# Fitting an antibody to a plasmid maintenance killer protein

A phenylalanine near the N terminus of the Arcicella plasmid maintenance system killer protein offers a binder two things: an aromatic ring to pack against and a strand backbone to hydrogen-bond with.

The target sequence is: MIVEFISEELLNLYVGNQKGKPKFQESVLRQYRKVIDLMLSVESIADLRQFKSLNLHALERELVGKFAVRVNMKYRIVFSLIEDEIQIEGILVEDLTDYH

The starting antibody Fv is: VH: DVQLQESGPSLVKPSQTLSLTCSVTGDSKSSLQLSWIRKFPGNRLEYMGYVDSYGEAYYNPSLKSRISITRDTSKNQYYLDLNSVTTEDTATYYCANRYGRYWGQGTLVTVSA VL: DIVLTQSPATLSVTPGNSVSLSCRASQSIRNSLHWYQQKSHESPRLLIKYTSKLESGIPSRFSGSGSGTDFTLSINSVETEDFGMYFCQQRLIIQVTFGGGTKLEIK

Predicted complex (target, then binder):
């Protein structure tokens, strides 16, 4: 699927060009990149749901319309869908954050 | 088929707020992700920002202190406010969906004393 | 910011000949490069999305190629209606940016 990023920081975490002090352990970044690579390789959100370890789910309240997938026990990727009027074309990566 | 149209003043004085409306008509069933883009004299395009389907706005950092993009879902209208304008804000202003399939015709706004 | 640099600034061509327009990004934007045409007194028109996907209703003489930082819009057998401005755009990050444009003109 198409994958876009809400910030240059999130893109740089994926490509390995972080600036400043590291915010995340290398194991977190390795899994972040692995999940992004998986998002790039699948054809639909339905394909992504087949990976039970990702715990793909819709978010609620102030985050209605957004989704999360698991990175590890502490971190998740928050994303929204890229839609062209009549179809879902991709994923907009919005955050790499803890569950709190 | 979706149609976009900009409306608002063509002349604004320095230090005032530029306010534009984008009216959406046609077969769209849901709110668009609606962007504002401007074209300066000399053919330079600048992406100003957008509002998503849930009403959250995202702005070009160069404009963040002066810009507001909002919507009224009941009227199917989207709004651009640009505060404290100068002559450097003279441009043709477009509304477009985020993905660039639908564009308004554009409206020239001149900032002049 | 992701800067897009278009070249040449102006390209003169006789109708019937083919041309290529260049867009270079300051960093990898993967395939998130889109091409627009703008004729005088008209709004921009989307031609190509995601590097090579032709938008519906756009003639097949338009094509796109490239990846990463180096992208090309090709027009096979230019027609008189093709003259105007051409812009590239990246949307890999939310801070969308455009190239400076290439003017395609007769001769």
């Amino acid at each position: 699927m198409i994958v876009e990023f809400i910030s240059e920081e999130l893109l740089n975490l994926y490509v390995g060009n972080q600036k400043g002090k590291p915010k995340f352990q290398e194991s977190v970044l390795r899994q972040y990149r692995k999940v992004i690579d998986l998002m790039l390789s699948v054809e639909s959100i339905a394909d992504l749901r087949q990976f039970k370890s990702l715990n793909l789910h819709a978010l609620e309240r102030e985050l209605v319309g957004k989704f999360a997938v698991r990175v590890n026990m502490k971190y998740r990727i928050v994303f929204s869908l890229i839609e062209d009027e009549i179809q879902i074309e991709g994923i907009l990566v919005e955050d790499l954050t803890d569950y709190h | 088929d979706v149609q976009l149209q900009e409306s608002g003043p063509s002349l604004v004085k320095p230090s005032q707020t530029l306010s534009l409306t984008c009216s959406v008509t046609g077969d769209s069933k849901s709110s668009l992700q609606l962007s504002w883009i401007r074209k300066f004299p000399g053919n330079r395009l600048e992406y100003m920002g957008y509002v998503d389907s849930y009403g959250e706005a995202y702005y070009n950092p160069s404009l963040k202190s002066r810009i507001s993009i909002t919507r009224d879902t009941s009227k199917n209208q989207y709004y651009l406010d640009l505060n404290s304008v100068t002559t450097e804000d003279t441009a043709t202003y477009y509304c477009a969906n985020r993905y660039g399939r639908y564009w308004g015709q554009g409206t020239l706004v001149t900032v002049s004393a | 910011d992701i800067v897009l640099t278009q070249s040449p600034a102006t390209l003169s061509v006789t109708p019937g000949n083919s041309v290529s327009l260049s867009c270079r990004a300051s960093q990898s934007i993967r395939n998130s490069l889109h091409w627009y045409q703008q004729k005088s007194h008209e709004s921009p028109r989307l031609l190509i999305k995601y590097t090579s996907k032709l938008e519906s209703g756009i003639p097949s003489r338009f094509s796109g190629s490239g990846s990463g930082t180096d992208f090309t819009l090709s027009i096979n057998s230019v027609e008189t209606e093709d003259f105007g401005m051409y812009f590239c755009q990246q949307r890999l990050i939310i801070q969308v940016t455009f190239g400076g444009g290439t003017k395609l003109e007769i001769k």

All structures and binding effects here are predicted by computer, and none is measured experimentally. Numbering is sequential along each chain, with H: marking the heavy chain, L: the light chain and no prefix the target.

Initially, CDR-L3 pairs with the backbone of that phenylalanine, F5, and reaches helix residues E8 and L11. CDR-H3 meets the largely acidic stretch from I82 to E85. This Fv is the first working design.

## Mutant 1

Three mutations come together: Y to W at position H:58, L to P at L:92 and I to A at L:94. H:Y58 and L:I94 touch I6, while L:L92 touches F5 and L11. The set is predicted to be harmless but no help, and is dropped. Both backbone bonds to F5 survive, which may offset the lost packing against it.

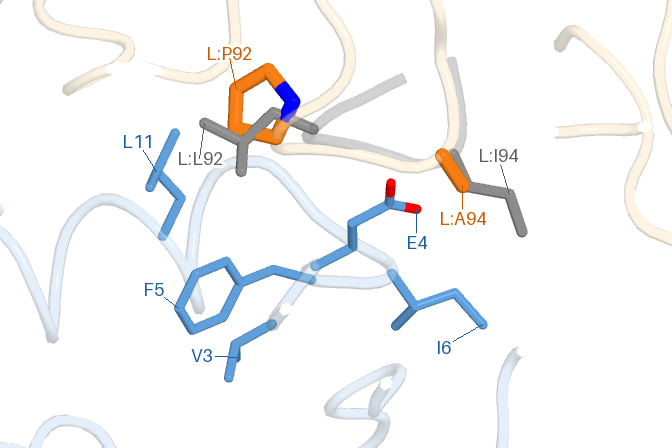
L to P at L:92 and I to A at L:94 near F5, I6 and L11, with old side chains gray, new ones orange and target residues blue. Dashes in these pictures mark polar contacts in a single prediction; the text goes by what most predictions agree on, which may be fewer bonds.

## Mutant 2

L to I at position L:92 alters only the leucine lying against F5 and L11. Computed binding goes up sharply, and this becomes the working design. Isoleucine keeps the same partners and backbone bond, so its contacts do not explain the gain; a subtly better fit is possible.

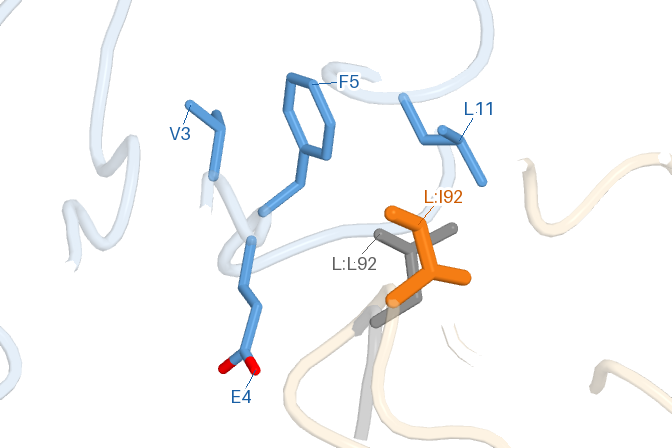
L to I at L:92, beside F5 and L11.

## Mutant 3

This mutant combines N to H at position H:97, Y to A at H:99 and Q to Y at L:27. The original residues respectively graze D84, cover I82 through D84 and hydrogen-bond to E8. Predicted binding holds level, so none is kept. H:A99 loses contact, perhaps balanced by H:H97 meeting D84 and L:Y27 reaching L11, N12 and N17.

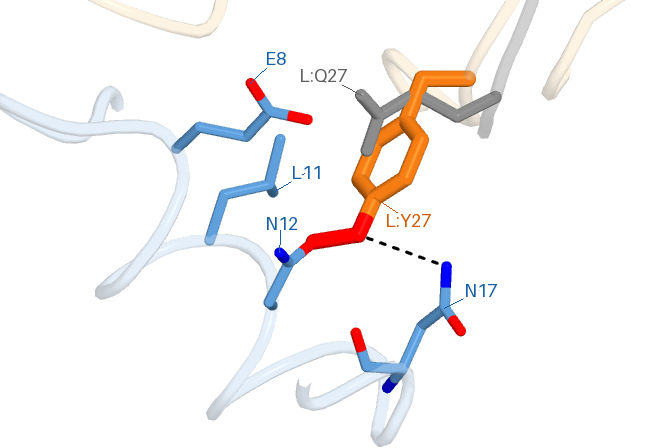
Q to Y at L:27, with E8, L11, N12 and N17.

## Mutant 4

Y to F at position L:50 removes the hydroxyl from a CDR-L2 ring resting on I2. The predicted effect is neutral, and tyrosine stays. Phenylalanine still covers I2, suggesting that the hydroxyl is dispensable.

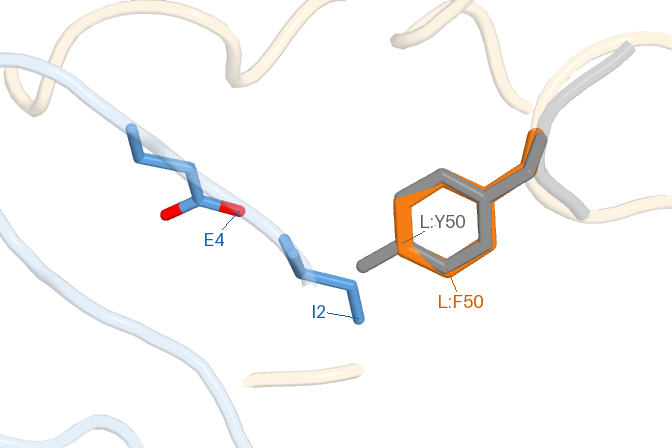
Y to F at L:50, near I2 and E4.

## Mutant 5

In CDR-L1, Q to R at position L:27 replaces a hydrogen-bond partner of E8. Computed binding hardly moves, and glutamine remains. Arginine forms a salt bridge with E8, bonds to N12 and touches L11, but the cost of stripping water from the charges may cancel the benefit.

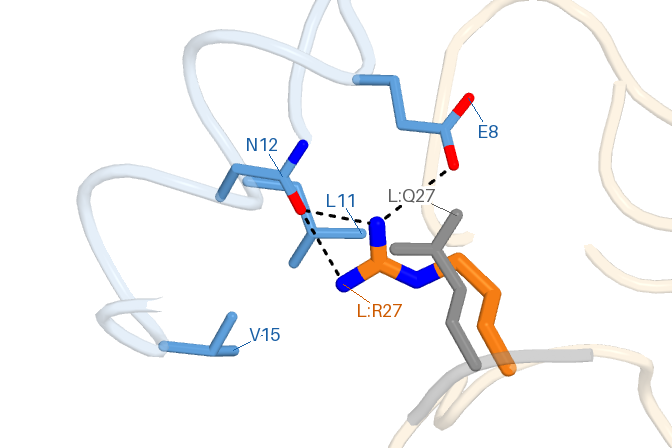
Q to R at L:27, alongside E8, L11 and N12.

## Mutant 6

I to N at position L:93 puts an amide where isoleucine nestles against S7, E8 and L11. It is predicted to be very harmful and is rejected. No reliable bound arrangement emerges, so the new contacts are unknown. Loss of nonpolar packing is a likely cause.

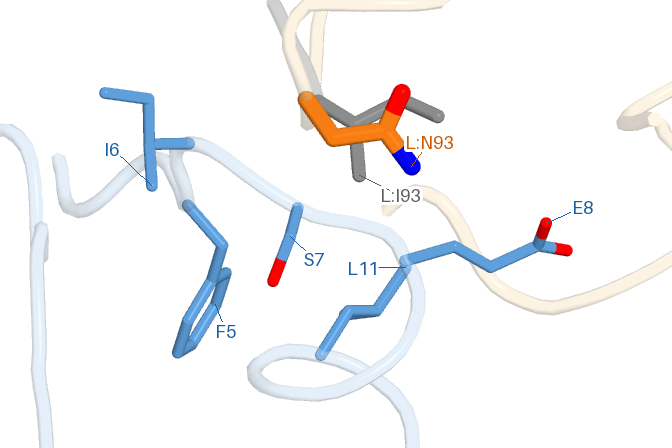
I to N at L:93, with S7, E8 and L11.

## Mutant 7

Y to H at position H:58 shrinks a CDR-H2 ring that leans on I6. The mutation is predicted to be harmless, but is not adopted. Histidine makes no lasting contact, so this packing probably contributes little.

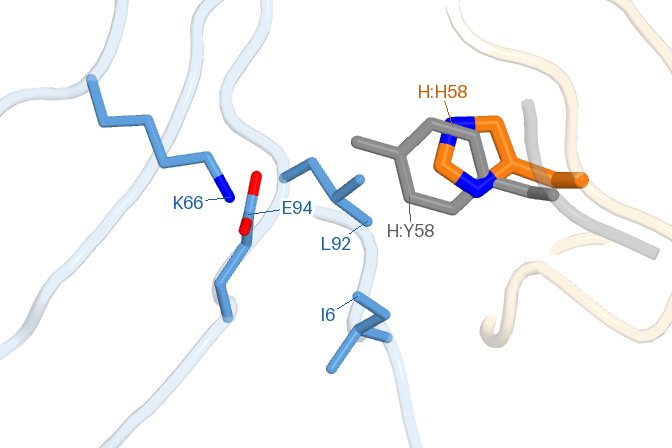
Y to H at H:58, near target I6, K66, L92 and E94.

## Mutant 8

Y to H at position H:102 exchanges a CDR-H3 ring lying against E85. With predicted binding essentially unchanged, the working design stands. Histidine keeps the packing and adds a hydrogen bond to E85, which may merely replace one to water.

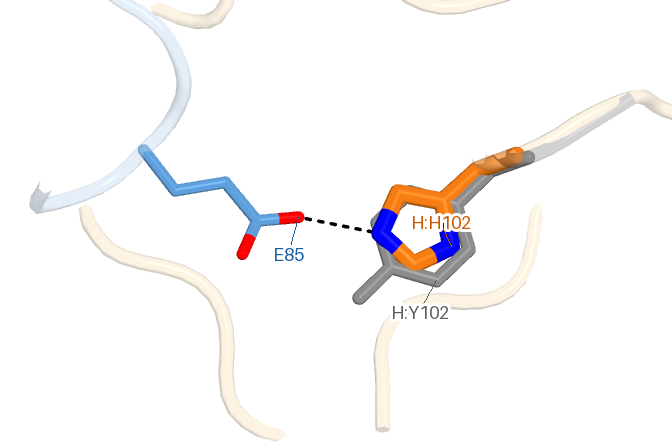
Y to H at H:102, beside E85.

## Mutant 9

R to L at position L:30 removes a charged CDR-L1 side chain that touches L40. This is predicted to be helpful and joins the working design. Leucine settles against Y14 instead, and that aromatic surface plausibly suits a compact nonpolar neighbor.

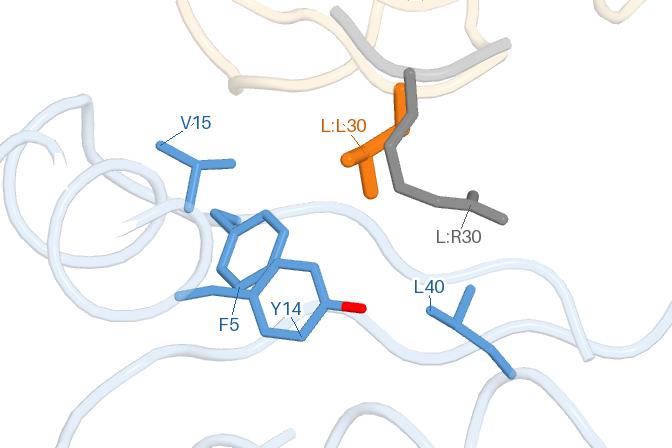
R to L at L:30, with Y14, V15 and L40.

## Mutant 10

L to E at position H:32 puts a charge on a CDR-H1 site with no consistent target partner. Computed binding stays about the same, and leucine is retained. Glutamate finds no partner either, which probably explains the indifference.

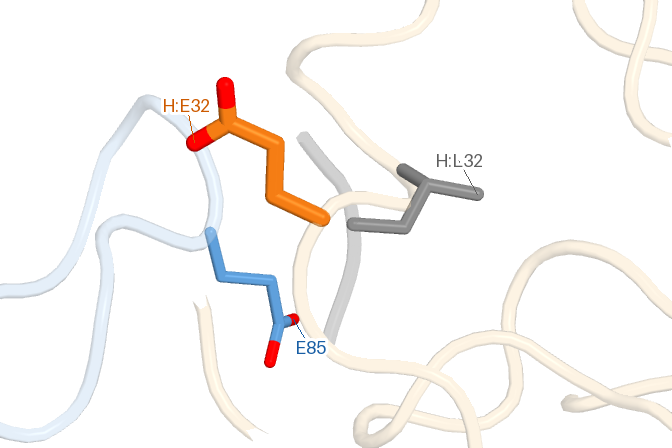
L to E at H:32, shown with E85.

## Mutant 11

The light chain takes I to V at position L:29, R to S at L:91 and I to L at L:94. Beforehand, L:I29 has no stable contact, L:R91 forms a salt bridge with E4, and L:I94 touches I6 while bonding to the F5 backbone. Computed binding goes up, and all three are carried forward.

L:S91 and nearby L:S32 now hydrogen-bond to E4. L:L94 keeps its predecessor's contacts and also reaches target L92, while L:V29 remains unengaged. Broader packing or the serine pair could be responsible, but no single mutation can be credited.

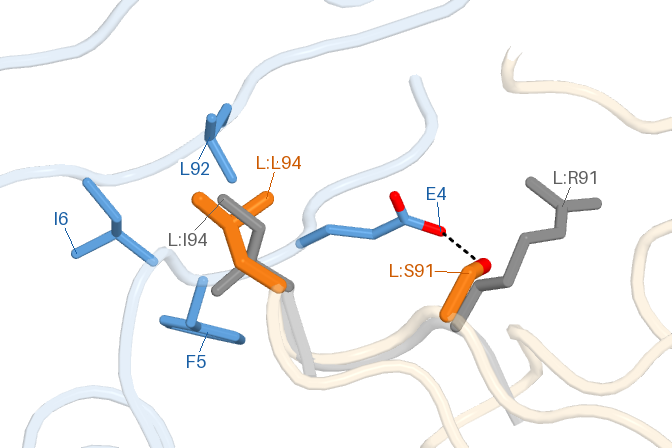
I to L at L:94 and R to S at L:91, with target E4, F5, I6 and L92.

## Mutant 12

The heavy chain takes L to G at position H:32, Y to F at H:54 and Y to S at H:102. In the working design, H:L32 now touches E85, H:Y54 rests on G65 and H:Y102 brushes E85. The trio is predicted to be neutral and is set aside. H:F54 stays on G65 while the smaller residues leave E85, suggesting that those E85 contacts matter little.

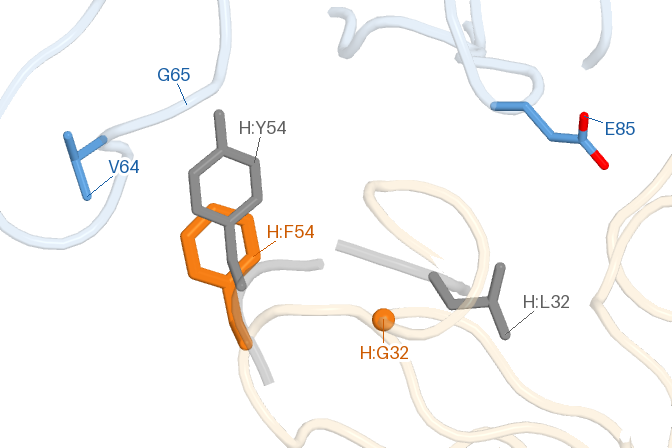
Y to F at H:54 and L to G at H:32, with V64, G65 and E85.

## Mutant 13

Y to H at position H:50 accompanies Y to K at H:99 and S to N at L:91. H:Y50 skims target L92, H:Y99 covers I82 through D84 and bonds to the E83 backbone, and L:S91 bonds to E4. Little changes in computed binding, so the working design stays. H:K99 touches D84 and forms a salt bridge with E89, possibly compensating as H:H50 disengages and both serine bonds to E4 disappear.

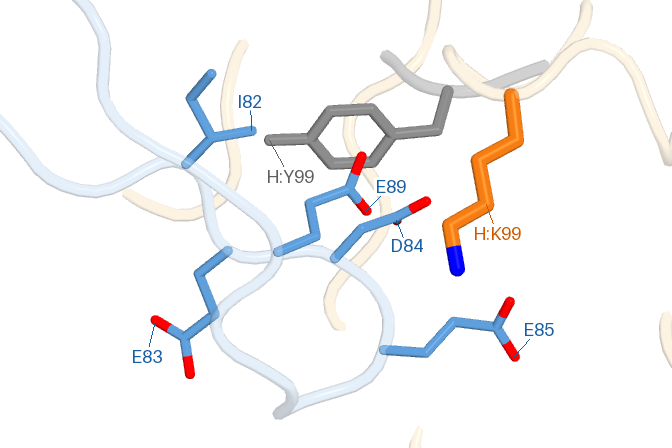
Y to K at H:99, near I82 through E85 and E89.

## Mutant 14

Here the mutations are Y to L at position L:50, I to V at L:93 and L to F at L:94. The first site contacts I2, the second S7, E8 and L11, and the third F5, I6 and target L92. Computed binding goes down, and the set is discarded. Most contacts persist, but L:F94 misses target L92, and L:Q27 lets go of L11 and N12. Poorer shape matching seems likely, though the individual effects cannot be separated.

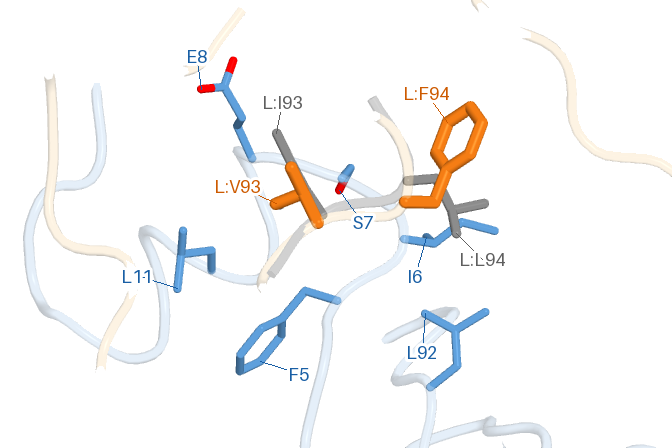
I to V at L:93 and L to F at L:94, with target F5 through E8, L11 and L92.

## Mutant 15

Y to D at position H:54 replaces the ring on G65 with a short acid. Predicted binding is much as before, and tyrosine stays. Aspartate has no steady partner, implying that this loop contact is peripheral.

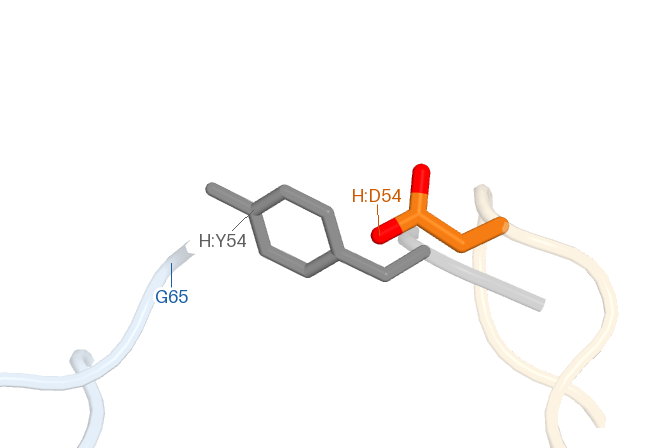
Y to D at H:54, shown with G65.

## Mutant 16

I to W at position L:92 enlarges the side chain seated against E4, F5 and L11. The mutation is predicted to be harmful and is not kept. Tryptophan retains those contacts and the backbone bond, and adds V3, but L:Q27 loses its hydrogen bonds to E8 and N12 and its packing on L11. The bulky ring may gain its own contact at a neighbor's expense.

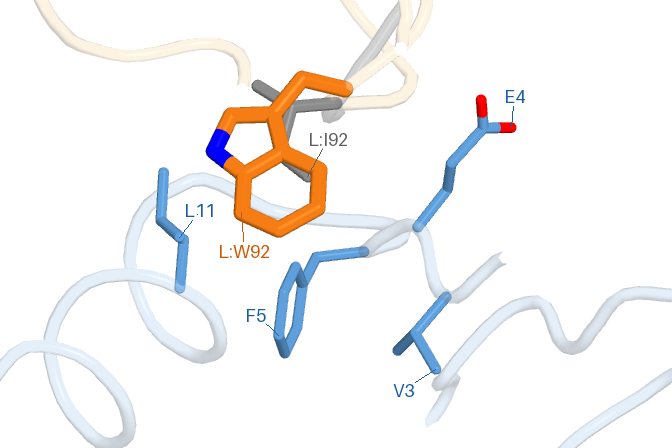
I to W at L:92, beside V3, E4, F5 and L11.

## What this target wants

The best design is mutant 11, predicted to bind far better than the start. It carries the new residues L:V29, L:L30, L:S91, L:I92 and L:L94, with the heavy chain unchanged.

Its sequence is: VH: DVQLQESGPSLVKPSQTLSLTCSVTGDSKSSLQLSWIRKFPGNRLEYMGYVDSYGEAYYNPSLKSRISITRDTSKNQYYLDLNSVTTEDTATYYCANRYGRYWGQGTLVTVSA VL: DIVLTQSPATLSVTPGNSVSLSCRASQSVLNSLHWYQQKSHESPRLLIKYTSKLESGIPSRFSGSGSGTDFTLSINSVETEDFGMYFCQQSIILQVTFGGGTKLEIK

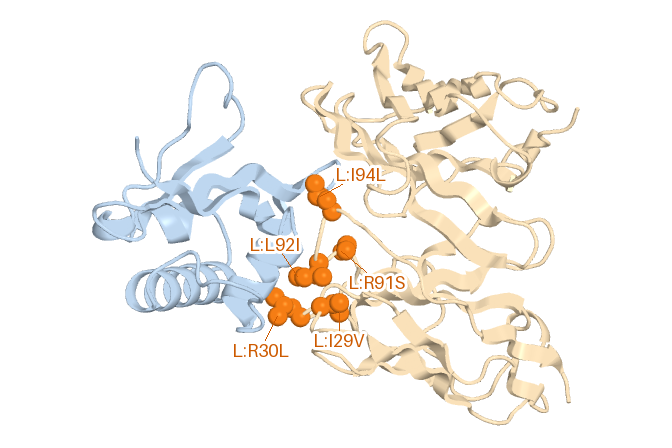
The final complex, with the target pale blue, the binder pale orange and side chains that differ from the start as orange spheres.

The predictions favor a CDR-L3 that pairs with the F5 backbone through L:92 and L:94 and presents medium-sized aliphatic side chains. The clearest preferences are isoleucine at L:92 against F5 and L11, isoleucine at L:93 against S7, E8 and L11, and, in CDR-L1, leucine at L:30 against Y14. Leucine at L:94 and serine at L:91 are supported only together with valine at L:29.

The heavy-chain positions tested appear tolerant, and extra salt bridges or hydrogen bonds to the target's acidic residues bring no dependable computed gain. The predictions argue against polar asparagine at L:93, bulky tryptophan at L:92, and the combination of L:L50, L:V93 and L:F94.